# Substitutions in a minibinder against uracil-DNA glycosylase

The target is uracil-DNA glycosylase, the repair enzyme that removes uracil from DNA. The sequence used may cover only part of the protein.

Target sequence: MTTWADIFGQEKQQPYFQQIMKFVESERAAGKTIYPPSQDVFNAFNLTELAKVKVVILGQDPYHGPNQAHGLCFSVLPGVKTPPSLVNIYKELATDISGFTIPQHGFLQSWAEQGVLLLNTVLTVEQAQAHSHAKIGWERFTDSVIQQLSEHCNGLIFCCGVATHSEKAR

The site combines largely hydrophobic strands with helices and loops that carry both nonpolar and acidic side chains. The binder has 76 residues, with two strands and three helices.

Starting binder: MTLVPFRFKKYIIIFPGTKKEAEKLVKEKPKLYEEVKEKIKENGEDVNEENISYQLMIKMIRKILKKVLGVEDLNQ

The two are predicted to dock like this:
């Protein structure tokens, strides 16, 4: 059975991936606040086993405010105000799905545990600096993940999100 | 960003795409396009490619989640 460890093992050996991790580690060591916390960077993969992925929802990069990002696109930690994009998703679900109750939180861990891979294409960001890590190589990694999913899994559904990090003024 | 549905077997796959791919979606799904335009107007926003792409993303996430997860799963 192919696992995330099989996919990550290939990418982890690549110089570009090692350069990403060294850059992020050096930025944290220099005192910069990088989101999500290091233990959460790959949280989407930890919460959704490869064999259980039913749908992939794609975001761009993590929320860049304190206490928001925890490694799942669209999702914020408990106690944080639900971002506008997720509010809009909840409203849309409520219009069409009988019995759906809009949550009082934006914490989507239960969706991930049920087979929704909530994957940002860029996995880190500097506090208050939207897209600051967009060009350090994350998209090469996540493109490889998406390609391997499309080659090895039947019946997957991919859905692209647009604005997980730009919850301002919308 | 333009959302482009891609049919894979019995499921719809949506990912970022080109303007040409977005135009194909609009041509194949005119009822969906009109629903999206109406929603943008209800929100008091301009009808443009960015706002269309955003509302398409919202509607497609709902459609996919309804198909893949039941109400009981969504309410967890």
């Amino acid at each position: 059975m192919t696992t995330w460890a099989d996919i990550f093992g290939q990418e982890k050996q690549q110089p570009y991936f090692q350069q990403i991790m060294k850059f992020v580690e050096s930025e944290r060591a220099a005192g910069k606040t990088i989101y999500p916390p290091s233990q959460d960077v790959f949280n989407a993969f930890n919460l959704t086993e490869l064999a259980k992925v039913k749908v992939v929802i794609l975001g761009q990069d993590p929320y860049h405010g304190p206490n928001q990002a925890h490694g799942l696109c669209f999702s914020v930690l408990p106690g944080v105000k639900t971002p506008p994009s997720l509010v809009n998703i909840y409203k849309e679900l409520a219009t069409d799905i009988s019995g759906f109750t809009i949550p009082q939180h934006g914490f989507l861990q239960s969706w991930a545990e049920q087979g929704v891979l909530l994957l940002n294409t860029v996995l880190t960001v500097e506090q208050a600096q939207a897209h600051s890590h967009a060009k350090i190589g994350w998209e090469r990694f996540t493109d490889s993940v998406i390609q391997q999913l499309s080659e090895h899994c039947n019946g997957l559904i991919f859905c692209c999100g647009v604005a997980t990090h730009s919850e301002k003024a919308r | 960003m333009t959302l482009v549905p891609f049919r894979f077997k019995k499921y719809i796959i949506i990912f970022p795409g080109t303007k040409k791919e977005a135009e194909k979606l609009v041509k194949e799904k005119p009822k969906l396009y009109e629903e999206v335009k109406e929603k943008i107007k209800e929100n008091g926003e301009d009808v443009n490619e960015e706002n269309i792409s955003y509302q398409l993303m919202i509607k497609m996430i709902r459609k996919i989640l309804k198909k893949v997860l039941g109400v009981e799963d969504l309410n967890q």

All structures and binding outcomes here are computed predictions, not measurements. Each mutant is made from and compared with the incumbent, the best design so far.

## 1. P5->A

Given P5->A, the binder is predicted to bind far better, and this mutant becomes the incumbent. Proline in strand 1 has no stable target contact. Alanine, in a shifted pose, packs against target L156 and F158 and forms backbone hydrogen bonds with I157 and C159. Binder M1, T2 and L3 also gain contacts. Proline lacks a backbone NH, so replacing it probably lets the strands pair.

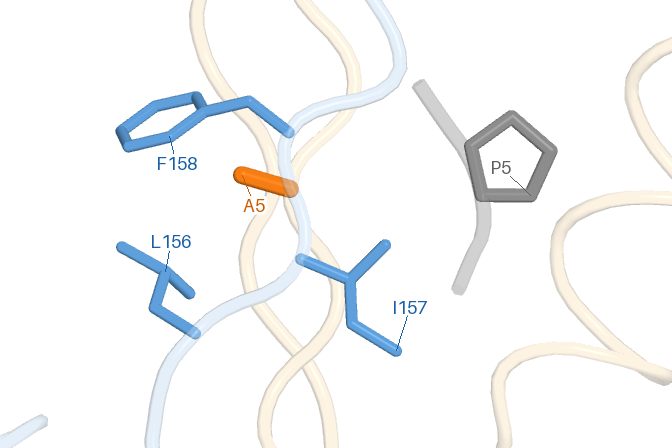
P5->A near target L156, I157 and F158, with the old binder laid onto the new pose (old side chain gray, new orange, target blue). Here and below, any dashes link polar atoms that lie close in one sampled model; the discussion ignores those that don't recur across predictions.

## 2. K66->Y

Under K66->Y, predicted binding is far worse. In helix 2, lysine lies against target D96 and I97 and forms a salt bridge with D96. Tyrosine keeps only I97, and binder I61 and L65 lose target F74 and L93, respectively. A bulky neutral ring seems a poor partner for this acidic spot.

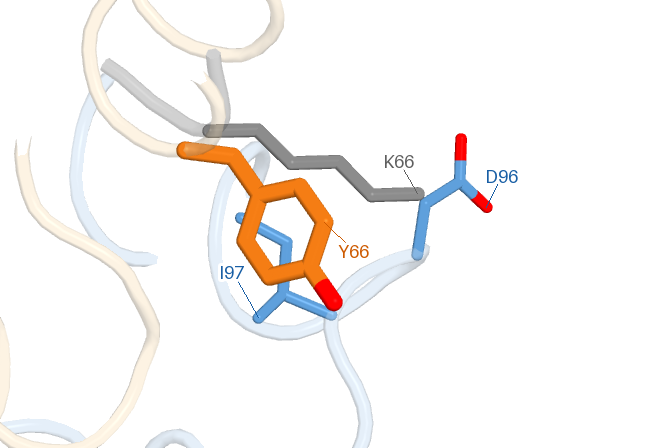
K66->Y beside target D96 and I97.

## 3. V4->I, V26->F, R62->H, L74->K

With V4->I, V26->F, R62->H and L74->K, interaction is expected to be strongly disfavoured. In the incumbent, binder V4 and V26 touch target I157 and C159, binder R62 pairs with target E92 and D96, and binder L74 rests on target I97, F100 and W111. The mutant cannot be placed reliably. Charge in that last hydrophobic patch is one possible cause.

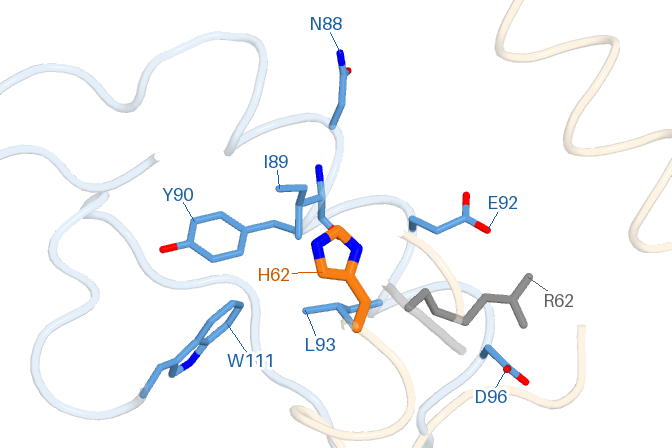
R62->H laid onto the earlier pose, among target residues including E92, L93 and D96.

## 4. K66->R

The K66->R mutant shows poorer predicted binding. Arginine retains the salt bridge to target D96 and the contact with I97, but no longer packs against D96. Since both tyrosine and arginine fall short, lysine's slim shape may matter alongside its charge.

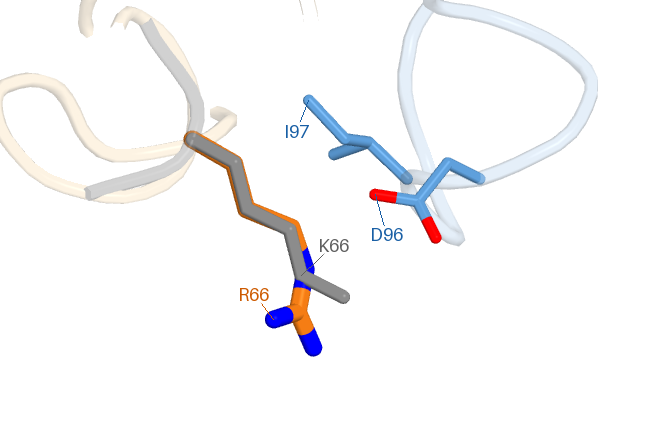
K66->R beside target D96 and I97.

## 5. V4->A, V71->N, L74->A, Q76->R

Given V4->A, V71->N, L74->A and Q76->R, the binder is predicted to bind far worse. In the incumbent, helix 3 residues V71 and L74 together cover target I97, G99, F100 and W111. Binder V4 meets target I157, while binder Q76 hardly reaches the target. No dependable pose emerges for the mutant, so loss of hydrophobic surface is only a plausible explanation.

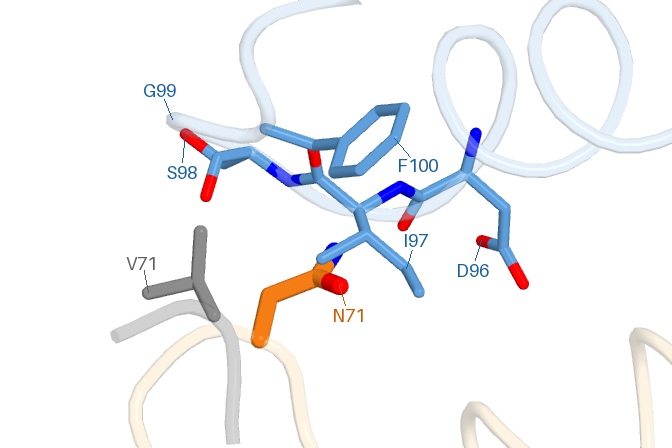
V71->N laid onto the earlier pose, beside target D96 through F100.

## 6. I14->A

Under I14->A, predicted binding is better, and the mutant becomes the incumbent. This strand 2 position keeps its backbone hydrogen bond to target V56 but gives up packing against V56 and I146. Binder T2 gains target G155 and L156, and binder P16 gains target K54. The smaller side chain may let the strands settle more comfortably.

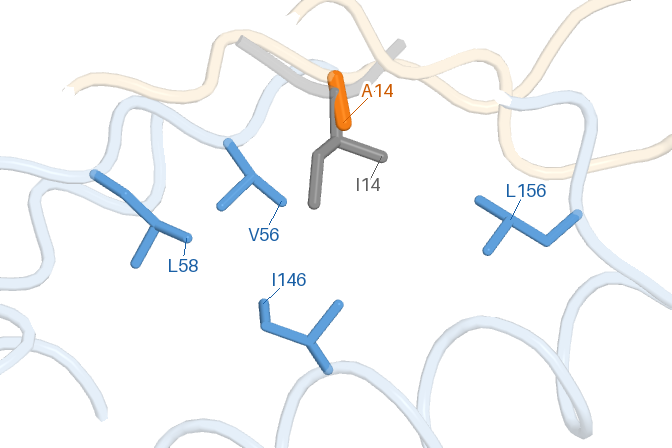
I14->A among target V56, L58, I146 and L156.

## 7. I12->T

With I12->T, interaction is expected to be disfavoured. Both residues pack against target L58 and bond to its backbone from strand 2. Elsewhere, binder Y11 loses target F74, and binder L74 loses its hydrogen bond to target W111. Threonine, smaller and polar, probably covers the leucine less well.

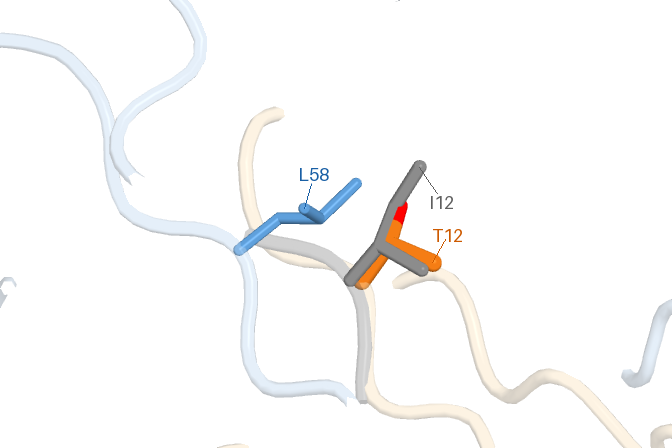
I12->T beside target L58.

## 8. L3->F, F6->K, A22->R, K39->L

The mutant carrying L3->F, F6->K, A22->R and K39->L shows far poorer predicted binding, with no trustworthy pose. In the incumbent, binder L3 nests among target L149, S150, C153 and L156. Binder F6 and A22 meet target C159 and I157, and binder K39 is peripheral. Two new charges at nonpolar contacts, or crowding at position 3, could be responsible.

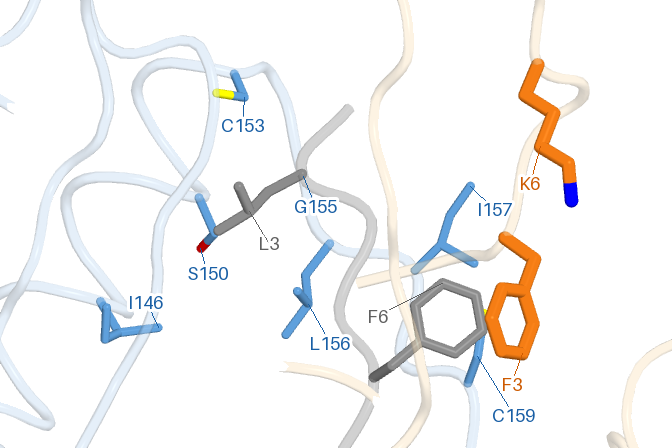
L3->F and F6->K laid onto the earlier pose, near target residues including C153, L156 and C159.

## 9. R7->P, K10->G, P16->V, R62->A

Given R7->P, K10->G, P16->V and R62->A, the binder is predicted to bind better, and all four carry forward in the new incumbent. Binder V16 adds a backbone hydrogen bond with target K54, and binder P7 touches target C160 as well as F158. Binder G10 loses lysine's hydrogen bond to target Q60. Binder A62 stays against target E92 and L93, without the salt bridges to E92 and D96.

Longer strand pairing may outweigh those losses, but no substitution can be credited alone.

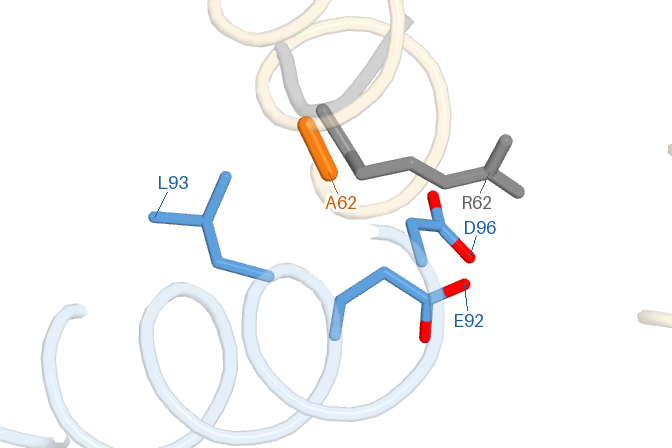
R62->A beside target E92, L93 and D96.

## 10. V68->K

Under V68->K, predicted binding is essentially unaffected, so the incumbent stays. This helix 2 position keeps target V55 and loses K54, while binder V16, L65 and L74 gain contacts. Lysine's hydrocarbon stem may partly stand in for valine.

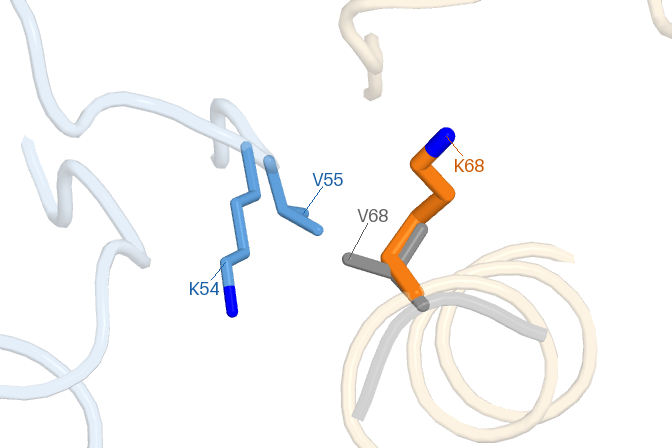
V68->K beside target K54 and V55.

## 11. I13->K

With I13->K, interaction is expected to be strongly disfavoured. Isoleucine in strand 2 packs against target I57, whereas lysine only grazes target C160, G161 and V162. The pose moves, and binder T2 loses its hydrogen bonds and packing. The nonpolar surroundings probably accommodate a charge poorly.

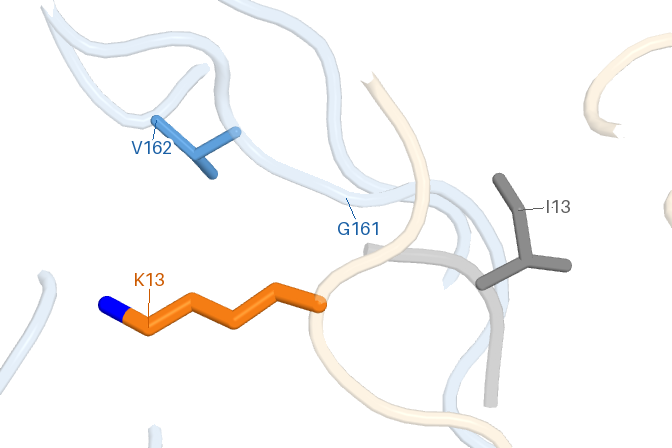
I13->K near target G161 and V162, with the old binder laid onto the new pose.

## 12. F6->Y, I13->V, P30->E, K63->E

The mutant carrying F6->Y, I13->V, P30->E and K63->E shows poorer predicted binding. Binder Y6 keeps target C159, but binder V13 and E30 largely lose the packing against target I57 and V162, respectively. Binder E63 puts a negative charge near target D96. Looser packing and repulsion may both contribute.

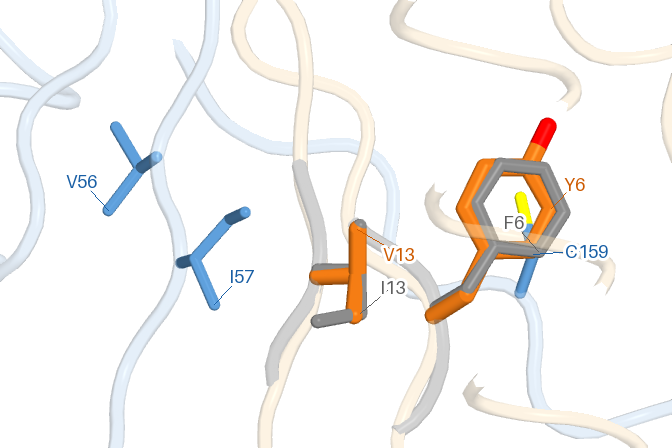
I13->V and F6->Y with target V56, I57 and C159.

## 13. P7->D, F15->M, I61->L, K66->R

Given P7->D, F15->M, I61->L and K66->R, the binder is predicted to bind far worse. Binder D7, L61 and R66 lose packing against target C160, F74 and D96, respectively, while binder position 15 remains marginal. K66->R alone is modelled as unfavourable in an earlier incumbent, but its share here is unknown.

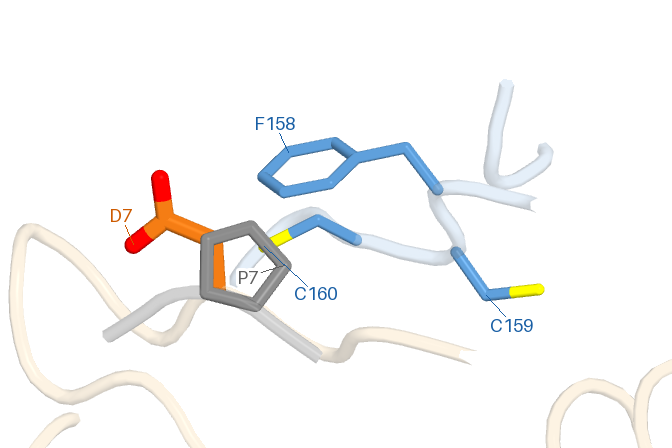
P7->D beside target F158, C159 and C160.

## 14. V71->A

Under V71->A, predicted binding is about the same, and the incumbent stays. Alanine in helix 3 retains target G99 but no longer reaches I97 or F100, suggesting that valine's extra packing contributes little.

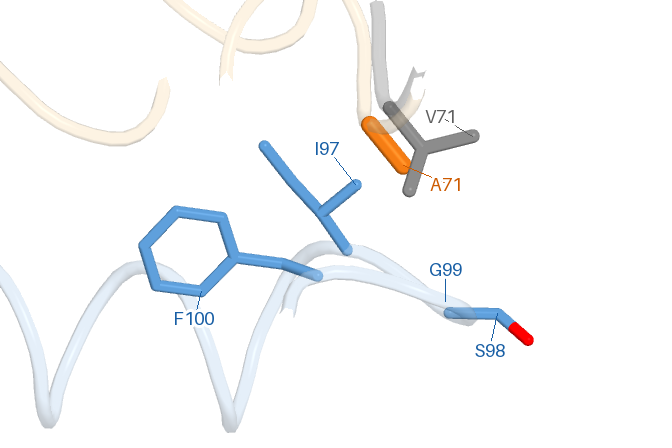
V71->A beside target I97 through F100.

## 15. A14->V, I58->F, I61->V, D73->K

With A14->V, I58->F, I61->V and D73->K, interaction is expected to be strongly disfavoured. In helix 2, binder V61 keeps target I89 but loses I57 and F74, and binder F58 trades target E92 for S85. Binder V14 adds packing against target V56, and binder K73 keeps the contacts with target Q114. A poorer fit along helix 2 or renewed bulk at position 14 could explain the drop.

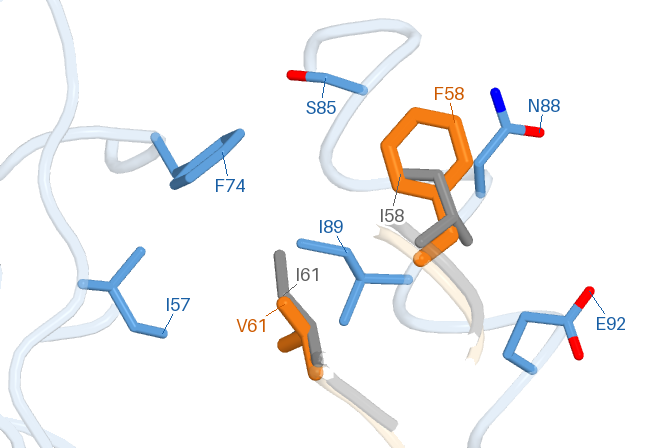
I58->F and I61->V among target I57, F74, S85, N88, I89 and E92.

## 16. A5->V

The A5->V mutant shows roughly unchanged predicted binding and is not kept. Valine preserves the backbone bonds to target I157 and C159 and packs against L156 as well as F158, while binder T2 loses its hydrogen bonds. This supports the inference that position 5 matters mainly through its backbone.

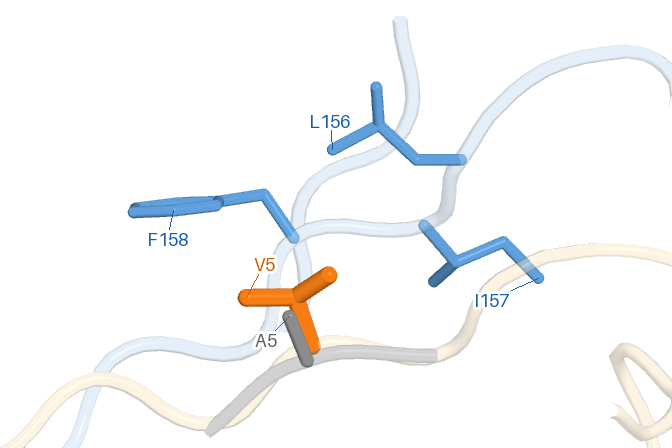
A5->V beside target L156, I157 and F158.

## The resulting design

The best design is mutant 9, which carries P5->A, R7->P, K10->G, I14->A, P16->V and R62->A. It is predicted to bind far better than the start, and its interface is modelled with confidence.

Final binder: MTLVAFPFKGYIIAFVGTKKEAEKLVKEKPKLYEEVKEKIKENGEDVNEENISYQLMIKMIAKILKKVLGVEDLNQ

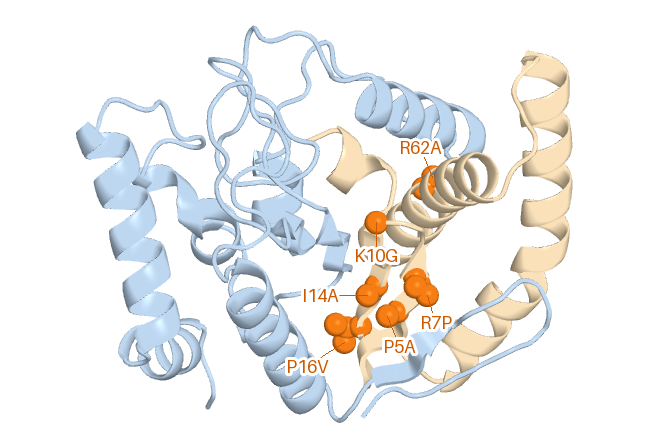
The whole final complex, with the target pale blue, the binder pale orange and side chains that differ from the start as orange spheres.

## What this target wants from a binder

The predictions favour backbone pairing of binder strand 1 with target G155 to C159, and of strand 2 with target K54 to L58. On the binder, they favour alanine or valine over proline at 5, alanine over isoleucine at 14, and hydrophobic isoleucine at 12 and 13. Valine at 16 extends the pairing, although it is tested only in combination.

Along the binder's helices, the favoured design places nonpolar I58, I61, L65 and L74 against a target surface that includes I57, F74, I89, L93, F100 and W111. That preference rests on contacts and combined substitutions. Single substitutions favour lysine at binder position 66, beside target D96, and show tolerance for lysine at 68 and alanine at 71.

The predictions argue against threonine at binder position 12, lysine at 13, and tyrosine or arginine at 66. Less certainly, they discourage charges at binder positions 6, 22 and 74, reshaping 58 and 61, and an acidic side chain near target D96.